# Heavy- and light-chain substitutions in an antibody against a DUF2188 protein

The starting design was an antibody Fv for which no reliable placement emerged on its target, a DUF2188 domain-containing protein. All structures and effects on binding came from computational prediction, and none was measured.

Target: MSPRKTHHVAPDSQGGWNVKRGGAERVSKHFDTKKDAVDYGRQVSNNQNSELIIHGKDGRIQQSDSHGNDPCPPKDKNK

Starting design: VH: EVQLVESGGGLVQPGGSLRLSCAASGYTFSLYHIHWVRQAPGKGLEWIGGISLSSGSTIFSPKFKGRFTISADTSKNTAYLQMNSLRAEDTAVYYCARSFFTEPFKYWGQGTLVTVSS VL: DIQMTQSPSSLSASVGDRVTITCRASSSIRSHFLHWYQQKPGKAPKLLIYSASSLQSGVPSRFSGSRSGTDFTLTISSLQPEDFATYYCQQRSNDGTFGQGTKVEIK

Co-folded model of the target and the binder:
């Protein structure tokens, strides 16, 4: 099975936060706050049945959410 | 078109220093990360580290932390690899590559050869 | 740290053969962060498969990728002359560690 597509919530060097579809060359949308970027990112990733990857200011992964079936998941993070 | 061009390689004596450049074009430099990867003659790929142009943060393979540093000049769309206290085993082709955070390295430079020899 | 162990380190095969290369992660990683590259002598690596099983644009369908637990597999269903190269896996879960590489040689 192929893994689902992804979306990223990532910091912008000139301030704010970007939401970008995985593999895309351009940012989908820019937000002033991380909260708004994450809210939007969760909405689009849920609507497109994709995974959301949330990065910290240093670029490292802080969170990786699956919004549908994950064909090769690690164990449930909340168990 | 996305292009990455390494430069600054050459012959250097053991104990010396060298700075490599990775000039980037054809995309929004500050959105992506630049990574350095080396390959000794006849050997495999070895990830050195990378820099986030969105935050300025660096990450390194533990092997290279301390002797090598990574920086960038966003006004020149260029990333740098500073190598100090060079040894013979640092002889390799050095590549730069672009990624968006955890995405794969889709674009690579052509590589620049560093030879460390007395 | 996550170590990537490739096997075999080299193999010899004939045109038309099915080739299987395995990359084992020292701990569990999500498929999205496992990538495969092809490298020919004197050239930079080329992205082949991303996210364990997704073919990069322009890559022939004879290449495929799969996962079982911590084992990731690259398969070439019918080896072609242009496929003689060295193949690397890479994890992007916490850094950019490559496997040791697998050289595929013509018999």
């Amino acid at each position: 099975m192929s893994p689902r597509k992804t979306h990223h919530v990532a910091p912008d060097s000139q301030g704010g936060w970007n939401v970008k579809r995985g593999g895309a060359e351009r940012v989908s949308k820019h937000f002033d706050t991380k909260k708004d970027a994450v809210d939007y990112g969760r909405q689009v990733s849920n609507n497109q049945n994709s995974e959301l990857i949330i990065h910290g200011k240093d670029g490292r992964i802080q969170q990786s959410d699956s919004h549908g079936n994950d064909p090769c998941p690690p164990k449930d993070k909340n168990k | 078109e996305v292009q990455l061009v390494e430069s600054g390689g050459g012959l250097v004596q053991p104990g010396g220093s060298l700075r490599l450049s990775c000039a980037a074009s054809g995309y929004t430099f500050s959105l992506y990360h630049i990574h350095w990867v080396r390959q000794a003659p006849g050997k495999g790929l070895e990830w050195i580290g990378g820099i986030s142009l969105s935050s300025g943060s660096t990450i390194f393979s533990p092997k290279f932390k301390g002797r090598f540093t990574i920086s960038a000049d966003t006004s020149k769309n260029t990333a740098y690899l500073q190598m100090n206290s060079l040894r013979a085993e640092d002889t390799a082709v050095y590549y730069c590559a672009r990624s968006f955070f955890t995405e794969p390295f889709k674009y690579w430079g052509q590589g620049t050869l560093v030879t460390v020899s007395s | 740290d996550i170590q990537m162990t490739q096997s075999p380190s080299s193999l010899s095969a004939s045109v038309g053969d099915r080739v299987t290369i395995t990359c084992r992660a020292s701990s569990s990683i999500r498929s999205h962060f496992l990538h495969w590259y092809q490298q020919k002598p004197g050239k930079a690596p080329k992205l082949l498969i991303y996210s364990a099983s997704s073919l990069q644009s322009g890559v022939p369908s004879r290449f495929s990728g799969s996962r079982s637990g911590t084992d990731f597999t690259l398969t070439i269903s019918s080896l072609q002359p242009e496929d003689f190269a060295t193949y690397y896996c890479q994890q992007r879960s916490n850094d950019g560690t490559f496997g040791q590489g697998t050289k595929v040689e013509i018999k």

Residues are numbered sequentially along each chain, without an antibody numbering scheme. Each variant was built on the running best and compared with it.

## Heavy-chain Y32R and light-chain S51G/S53R

Heavy-chain Y32R in CDR-H1, with light-chain S51G/S53R in CDR-L2, ranked worse than the start. The variant added two positive charges and a flexible glycine, but neither design had a dependable pose, so contacts could not explain the decline.

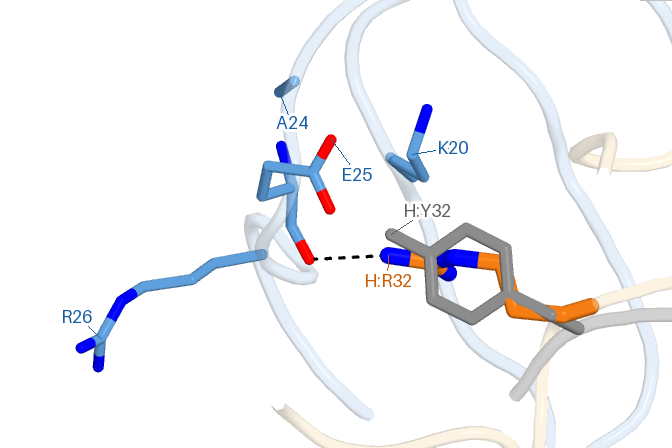
Heavy-chain Y32R near target K20, A24, E25 and R26, with the old side chain gray, the new one orange and target residues blue. Dashes in these pictures mark polar contacts in a single prediction; the text follows the consensus of the predictions, so the two can differ.

## Heavy-chain K106R

Heavy-chain K106R ranked about level with the start. This CDR-H3 substitution preserved the positive charge and left the placement uncertain. The starting design remained the running best.

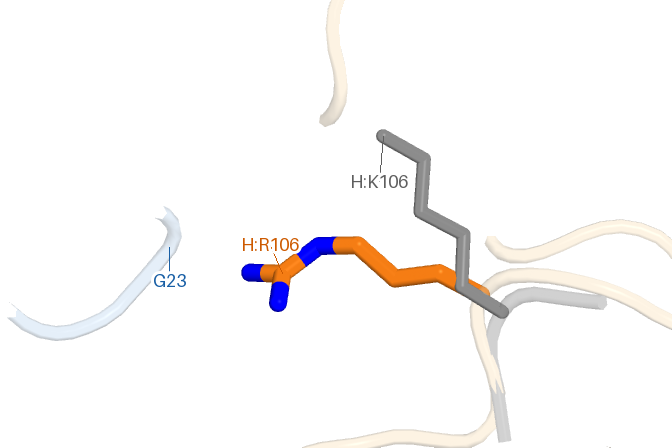
Heavy-chain K106R with target G23.

## Heavy-chain S54V

Heavy-chain S54V gave a better predicted binder and became the running best. A defined pose now appeared, with the CDR-H2 valine resting against target P11, D12 and S13. Replacing a hydroxyl with a small branched hydrocarbon plausibly supplied a nonpolar partner for the proline ring.

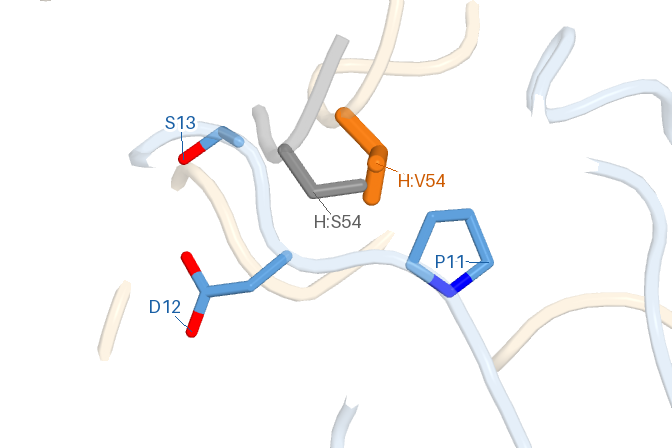
Heavy-chain S54V beside target P11, D12 and S13.

## Light-chain S93A

Light-chain S93A made no appreciable difference to the prediction and was not kept. The CDR-L3 serine had no persistent contact, and alanine only grazed target I61, apparently too lightly to matter.

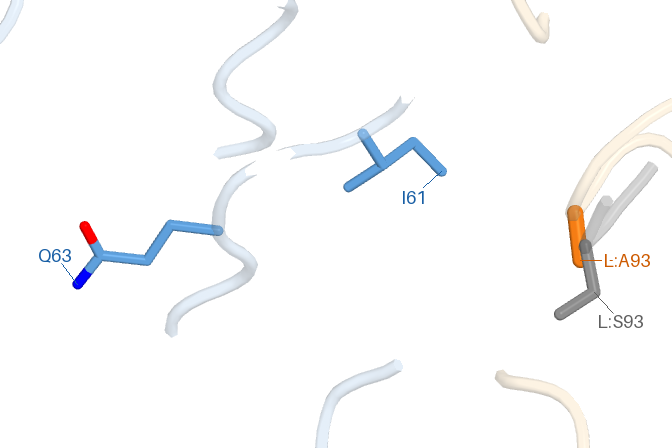
Light-chain S93A with target I61 and Q63.

## Heavy-chain F101G and light-chain S31F

Heavy-chain F101G with light-chain S31F ranked far worse, and the pose became uncertain again. In CDR-H3, F101 had covered target A10, P11, H55 and G59, whereas S31 in CDR-L1 had made no lasting contact. Losing the ring may have removed an anchor that this design depended on, though the two substitutions were not separated.

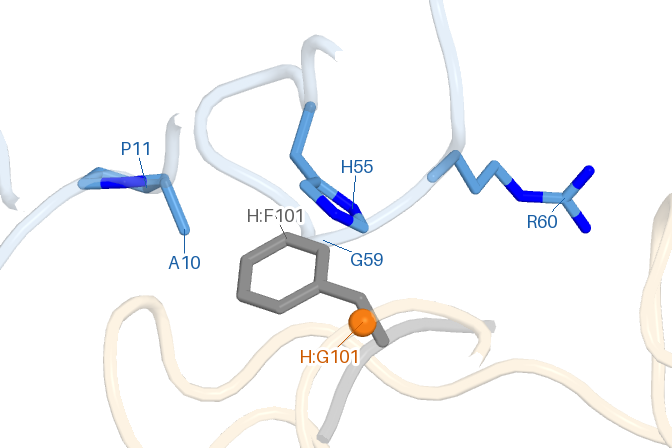
Heavy-chain F101G with target A10, P11, H55, G59 and R60.

## Heavy-chain Y32F/S52T and light-chain S54F

Heavy-chain Y32F/S52T with light-chain S54F came out ahead in the prediction, and all three were carried forward. In CDR-L2, light-chain S54 had reached only target P3, while phenylalanine spread across P3, R4 and K5. An aromatic face can suit both proline and the hydrocarbon stems of basic residues.

On the heavy chain, T52 and the unchanged S57 gained contact with target D58. Y32F gave up a hydrogen bond to the backbone of target E25, leaving a glancing contact. The added packing may have outweighed that loss, but no single substitution could be credited.

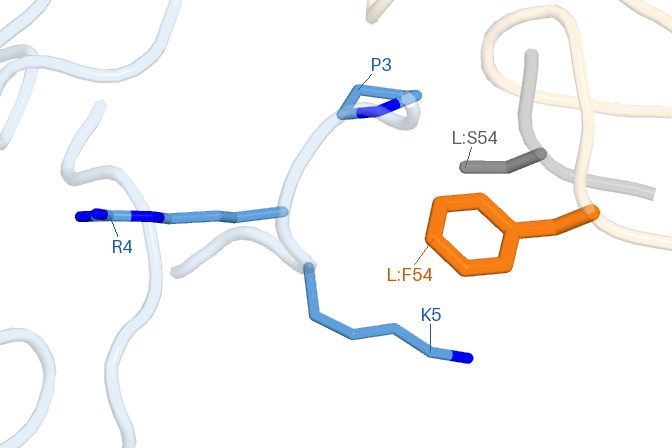
Light-chain S54F beside target P3, R4 and K5.

## Light-chain R30Q/R92L

Light-chain R30Q/R92L outperformed the running best in silico and replaced it. In CDR-L1, R30 had formed a salt bridge with target E51 and a hydrogen bond to S64. Glutamine lost the bridge but kept the S64 bond, added bonds to the backbone of target S64 and D65, and lay against D70 and P73. Its amide, both a donor and an acceptor, seemed well matched to this loop.

Light-chain H32 also gained contact with target I53 and a bond to S64, while a few heavy-chain contacts lapsed. Position 92 in CDR-L3 had no regular target partner before or after, although an indirect contribution remained possible.

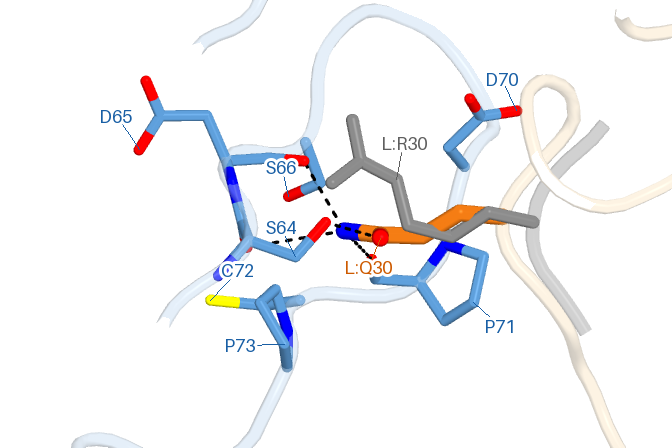
Light-chain R30Q with target S64, D65, S66, D70 and P71 to P73.

## Light-chain I29R/F33V

Light-chain I29R/F33V was a much poorer predicted binder. Within CDR-L1, F33 had rested on target I61, a contact the shorter valine did not maintain. Position 29 merely traded a faint contact with target P71 for one with C72. Heavy-chain CDR-H2 also lost contacts with target K57, D58 and G59. Shrinking one hydrophobic residue and replacing another with a charge may have unsettled the fit, despite a new hydrogen bond from light-chain Q30 to target E51.

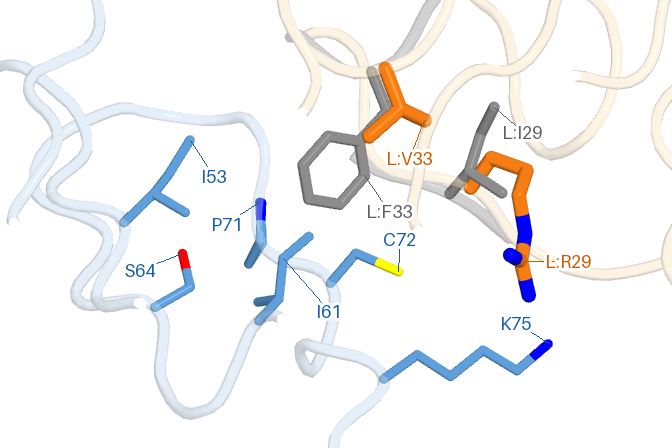
Light-chain F33V and I29R with target I53, I61, S64, P71, C72 and K75.

## Heavy-chain F100Y/Y107N

Heavy-chain F100Y/Y107N, both in CDR-H3, ranked better and became the running best. Tyrosine kept the ring against target H8 and K20 but no longer met A10, and its hydroxyl formed no evident hydrogen bond. N107 lost the tyrosine's marginal contact with target E25.

The gains lay elsewhere on the heavy chain: E103 bonded to target T6, F32 settled against E25, and V54 met D12. Other contacts disappeared, including a bond from heavy-chain S30 to target S13. A small repositioning could have been responsible, since the substituted side chains offered no clear explanation.

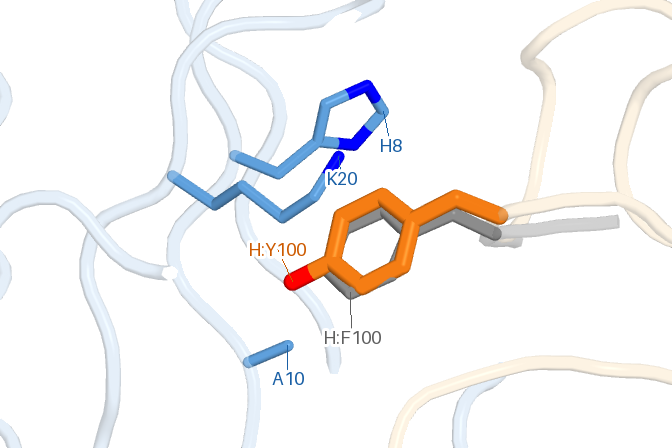
Heavy-chain F100Y with target H8, A10 and K20.

## Heavy-chain Y100F and light-chain S31F

Heavy-chain Y100F with light-chain S31F came out behind in the prediction. Position 100 still met target H8 and K20. Light-chain S31 had touched target P3 and made a backbone hydrogen bond to D70; phenylalanine contacted P3 and H67 but lost that bond. The salt bridge from light-chain framework R67 to target D70 also broke, suggesting that the bulky ring disturbed this corner. Heavy-chain E103 exchanged its bond with target T6 for interactions with K20 and G23.

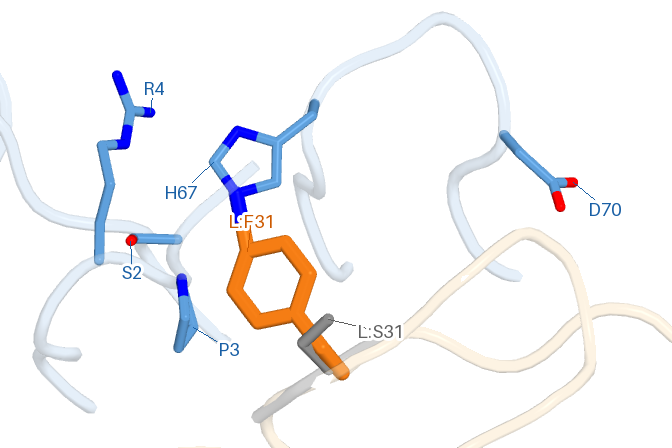
Light-chain S31F with target S2, P3, R4, H67 and D70.

## Heavy-chain Y100F/K106R and light-chain S31F

Heavy-chain Y100F/K106R with light-chain S31F ranked far below the running best. Position 100 kept its partners, while light-chain F31 again lacked the bond to target D70, and light-chain Q30 lost its bond to the S64 backbone. K106R was the only addition to the previous variant, so it appeared to deepen the decline here. Its one new contact, a brush with target G23, did not explain why.

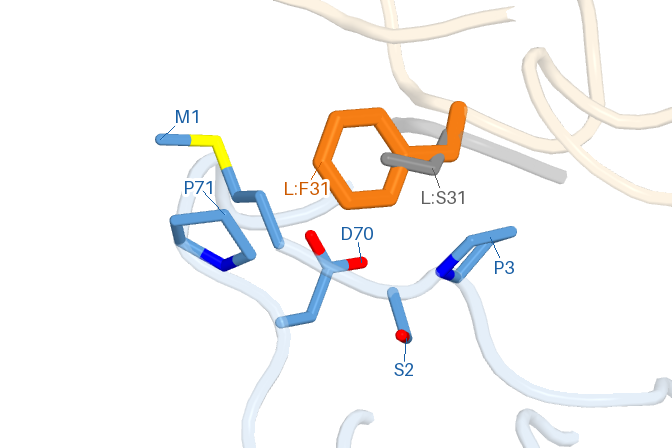
Light-chain S31F with target M1, S2, P3, D70 and P71.

## Heavy-chain F101G and light-chain S31F in the updated design

Heavy-chain F101G with light-chain S31F came out about even this time and was not adopted. Glycine replaced the ring's packing against target A10, H55 and G59 with faint contacts to H8, H55 and I61. Light-chain F31 lost the D70 bond but lay along target M1, S2 and P3, and heavy-chain T52 gained contacts at D58 and G59.

The same pair had earlier erased the pose. The substitutions accumulated since then may have given the interface enough other support to tolerate it.

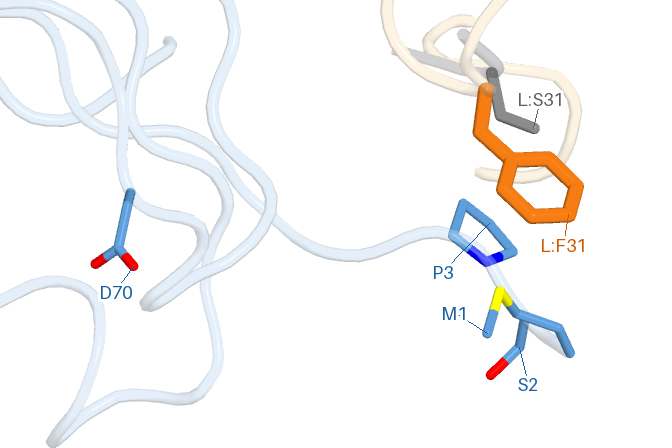
Light-chain S31F with target M1, S2, P3 and D70.

## Heavy-chain I59S and light-chain S28E

Heavy-chain I59S with light-chain S28E left the ranking essentially unchanged and was not retained. In CDR-H2, serine only skimmed target R60, where isoleucine had packed, and heavy-chain V54 lost contact with D12. Light-chain position 28 in CDR-L1 stayed out of regular contact. Both substituted positions seemed peripheral.

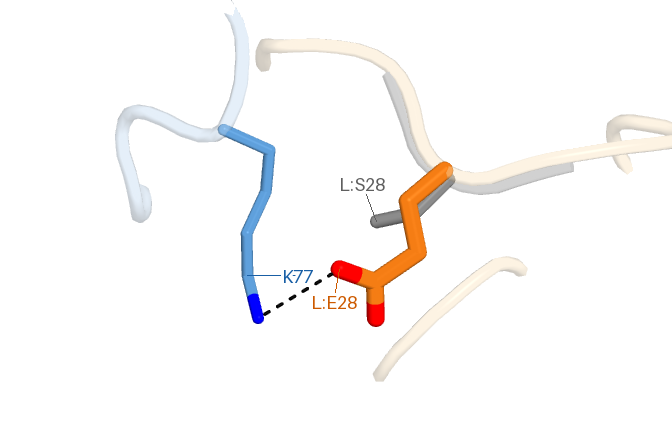
Light-chain S28E with target K77, the old binder laid onto the new pose.

## Heavy-chain F101T and light-chain Q30E

Heavy-chain F101T with light-chain Q30E underperformed badly in silico. Glutamate resembles glutamine in shape, but it lost the bonds to target S64 and put a negative charge near E51 and D70. Heavy-chain T101 retained target H55 and bonded to H8, but gave up A10 and G59, while heavy-chain E103 lost its bonds to T6 and H8. Repulsion at light-chain position 30 was a plausible cause, though it was not isolated.

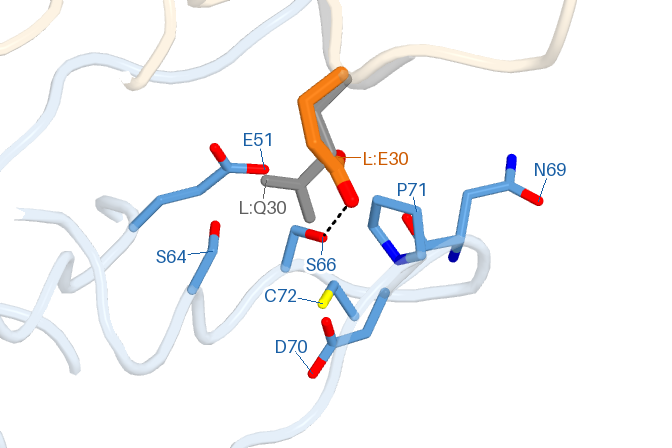
Light-chain Q30E with target E51, S64, S66, N69, D70, P71 and C72.

## Heavy-chain F101G/K106R

Heavy-chain F101G/K106R was a poorer predicted binder. Glycine again made only faint contacts where the ring had been, and R106 just reached target G23. Heavy-chain T102 lost target I61 and E103 lost its H8 bond, despite gains at T52. A more flexible CDR-H3 may have been costly without the extra packing that light-chain F31 supplied earlier, or the arginine may itself have contributed.

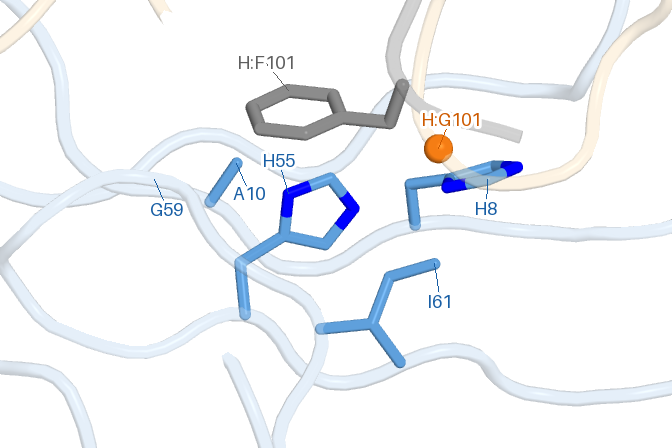
Heavy-chain F101G with target H8, A10, H55, G59 and I61.

## Heavy-chain Y100W and light-chain H32F

Heavy-chain Y100W with light-chain H32F fell far behind in the prediction. Tryptophan added target A10 to the H8 and K20 contacts, but heavy-chain L31 and F32 lost their hold on target V27 and E25. Light-chain F32 occupied histidine's site against target T6, E51 and I53, yet could only touch S64, having no ring nitrogen for a hydrogen bond. Either the extra bulk or the missing polar atom could have mattered.

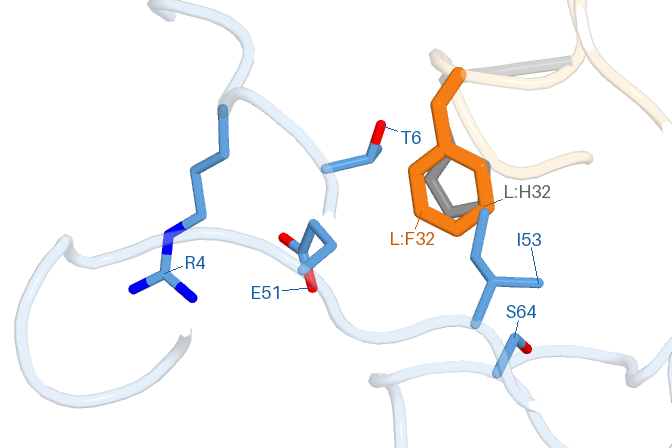
Light-chain H32F with target R4, T6, E51, I53 and S64.

## Heavy-chain Y27M/E103L and light-chain S51G

Heavy-chain Y27M/E103L with light-chain S51G ranked much worse. In CDR-H3, E103 had hydrogen-bonded to target T6 and H8; leucine lay against H8 and G22 but could make neither bond. In CDR-H1, M27 lost a slight contact with target E25, and nearby L31 and F32 also lost their contacts with V27 and E25. Light-chain position 51 still only grazed target P3. Removing the carboxylate from its polar partners was the most direct explanation, though it was never tested alone.

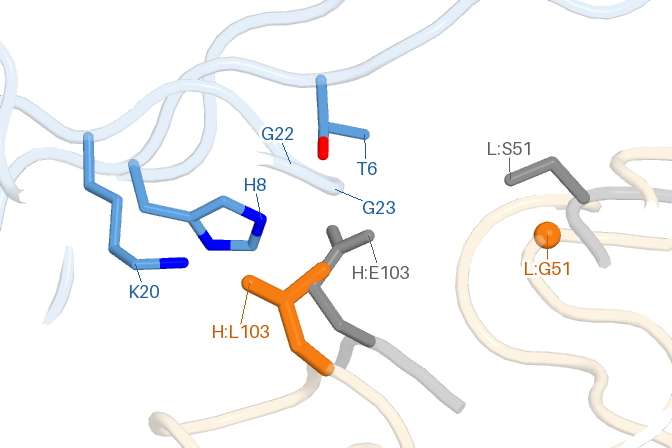
Heavy-chain E103L and light-chain S51G with target T6, H8, K20, G22 and G23.

## Heavy-chain Y100F and light-chain Q30Y/S31R

Heavy-chain Y100F with light-chain Q30Y/S31R was a far poorer predicted binder. Heavy-chain position 100 kept its contacts. Light-chain Y30 still bonded to the backbone of target S64 and met P73 and P74, but lost the other S64 bond and the D70 contact. Light-chain R31 preserved the backbone bond to target D70 while placing its charge near R4, and light-chain F54 lost contact with K5. Repulsion from this basic stretch may have compounded the loss of the amide.

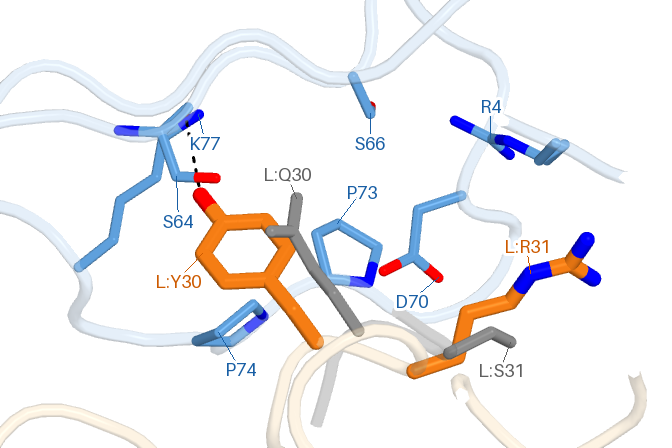
Light-chain Q30Y and S31R with target R4, S64, S66, D70, P73, P74 and K77.

## The final design and the target's preferences

The overall best carried heavy-chain Y32F/S52T/S54V/F100Y/Y107N and light-chain R30Q/S54F/R92L. It ranked far better than the start and had a confidently predicted interface.

Final design: VH: EVQLVESGGGLVQPGGSLRLSCAASGYTFSLFHIHWVRQAPGKGLEWIGGITLVSGSTIFSPKFKGRFTISADTSKNTAYLQMNSLRAEDTAVYYCARSYFTEPFKNWGQGTLVTVSS VL: DIQMTQSPSSLSASVGDRVTITCRASSSIQSHFLHWYQQKPGKAPKLLIYSASFLQSGVPSRFSGSRSGTDFTLTISSLQPEDFATYYCQQLSNDGTFGQGTKVEIK

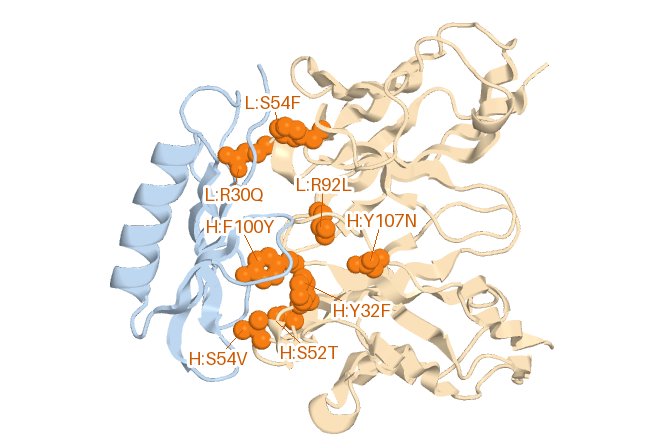
The whole final complex, with the target pale blue, the binder pale orange and side chains that differ from the start as orange spheres.

On the heavy chain, the predictions favored a small nonpolar residue at 54 against target P11 and D12, the only improvement isolated to one substitution. Favored designs also had tyrosine at 100 against target H8 and K20, and a hydrogen-bonding glutamate at 103 for T6 and H8. An aromatic ring at 101, over target A10, H55 and G59, was the safer choice, although its importance depended on context. Heavy-chain R98 supplied a salt bridge to target E25.

On the light chain, the predictions favored a neutral amide at 30 and histidine at 32, both bonding to target S64, with a small serine between them. Phenylalanines at 33 and 54 covered target I61 and P3 to K5, respectively. Light-chain N94 bonded to the I61 backbone, and R67 paired with target D70.

The predictions argued against variants that put negative charge near target E51 and D70, placed positive charge near R4, stripped the ring from light-chain 33, or traded the hydrogen bonds of heavy-chain E103 or light-chain H32 for hydrophobic contact. These warnings all came from combined substitutions, so each position's share remained an inference.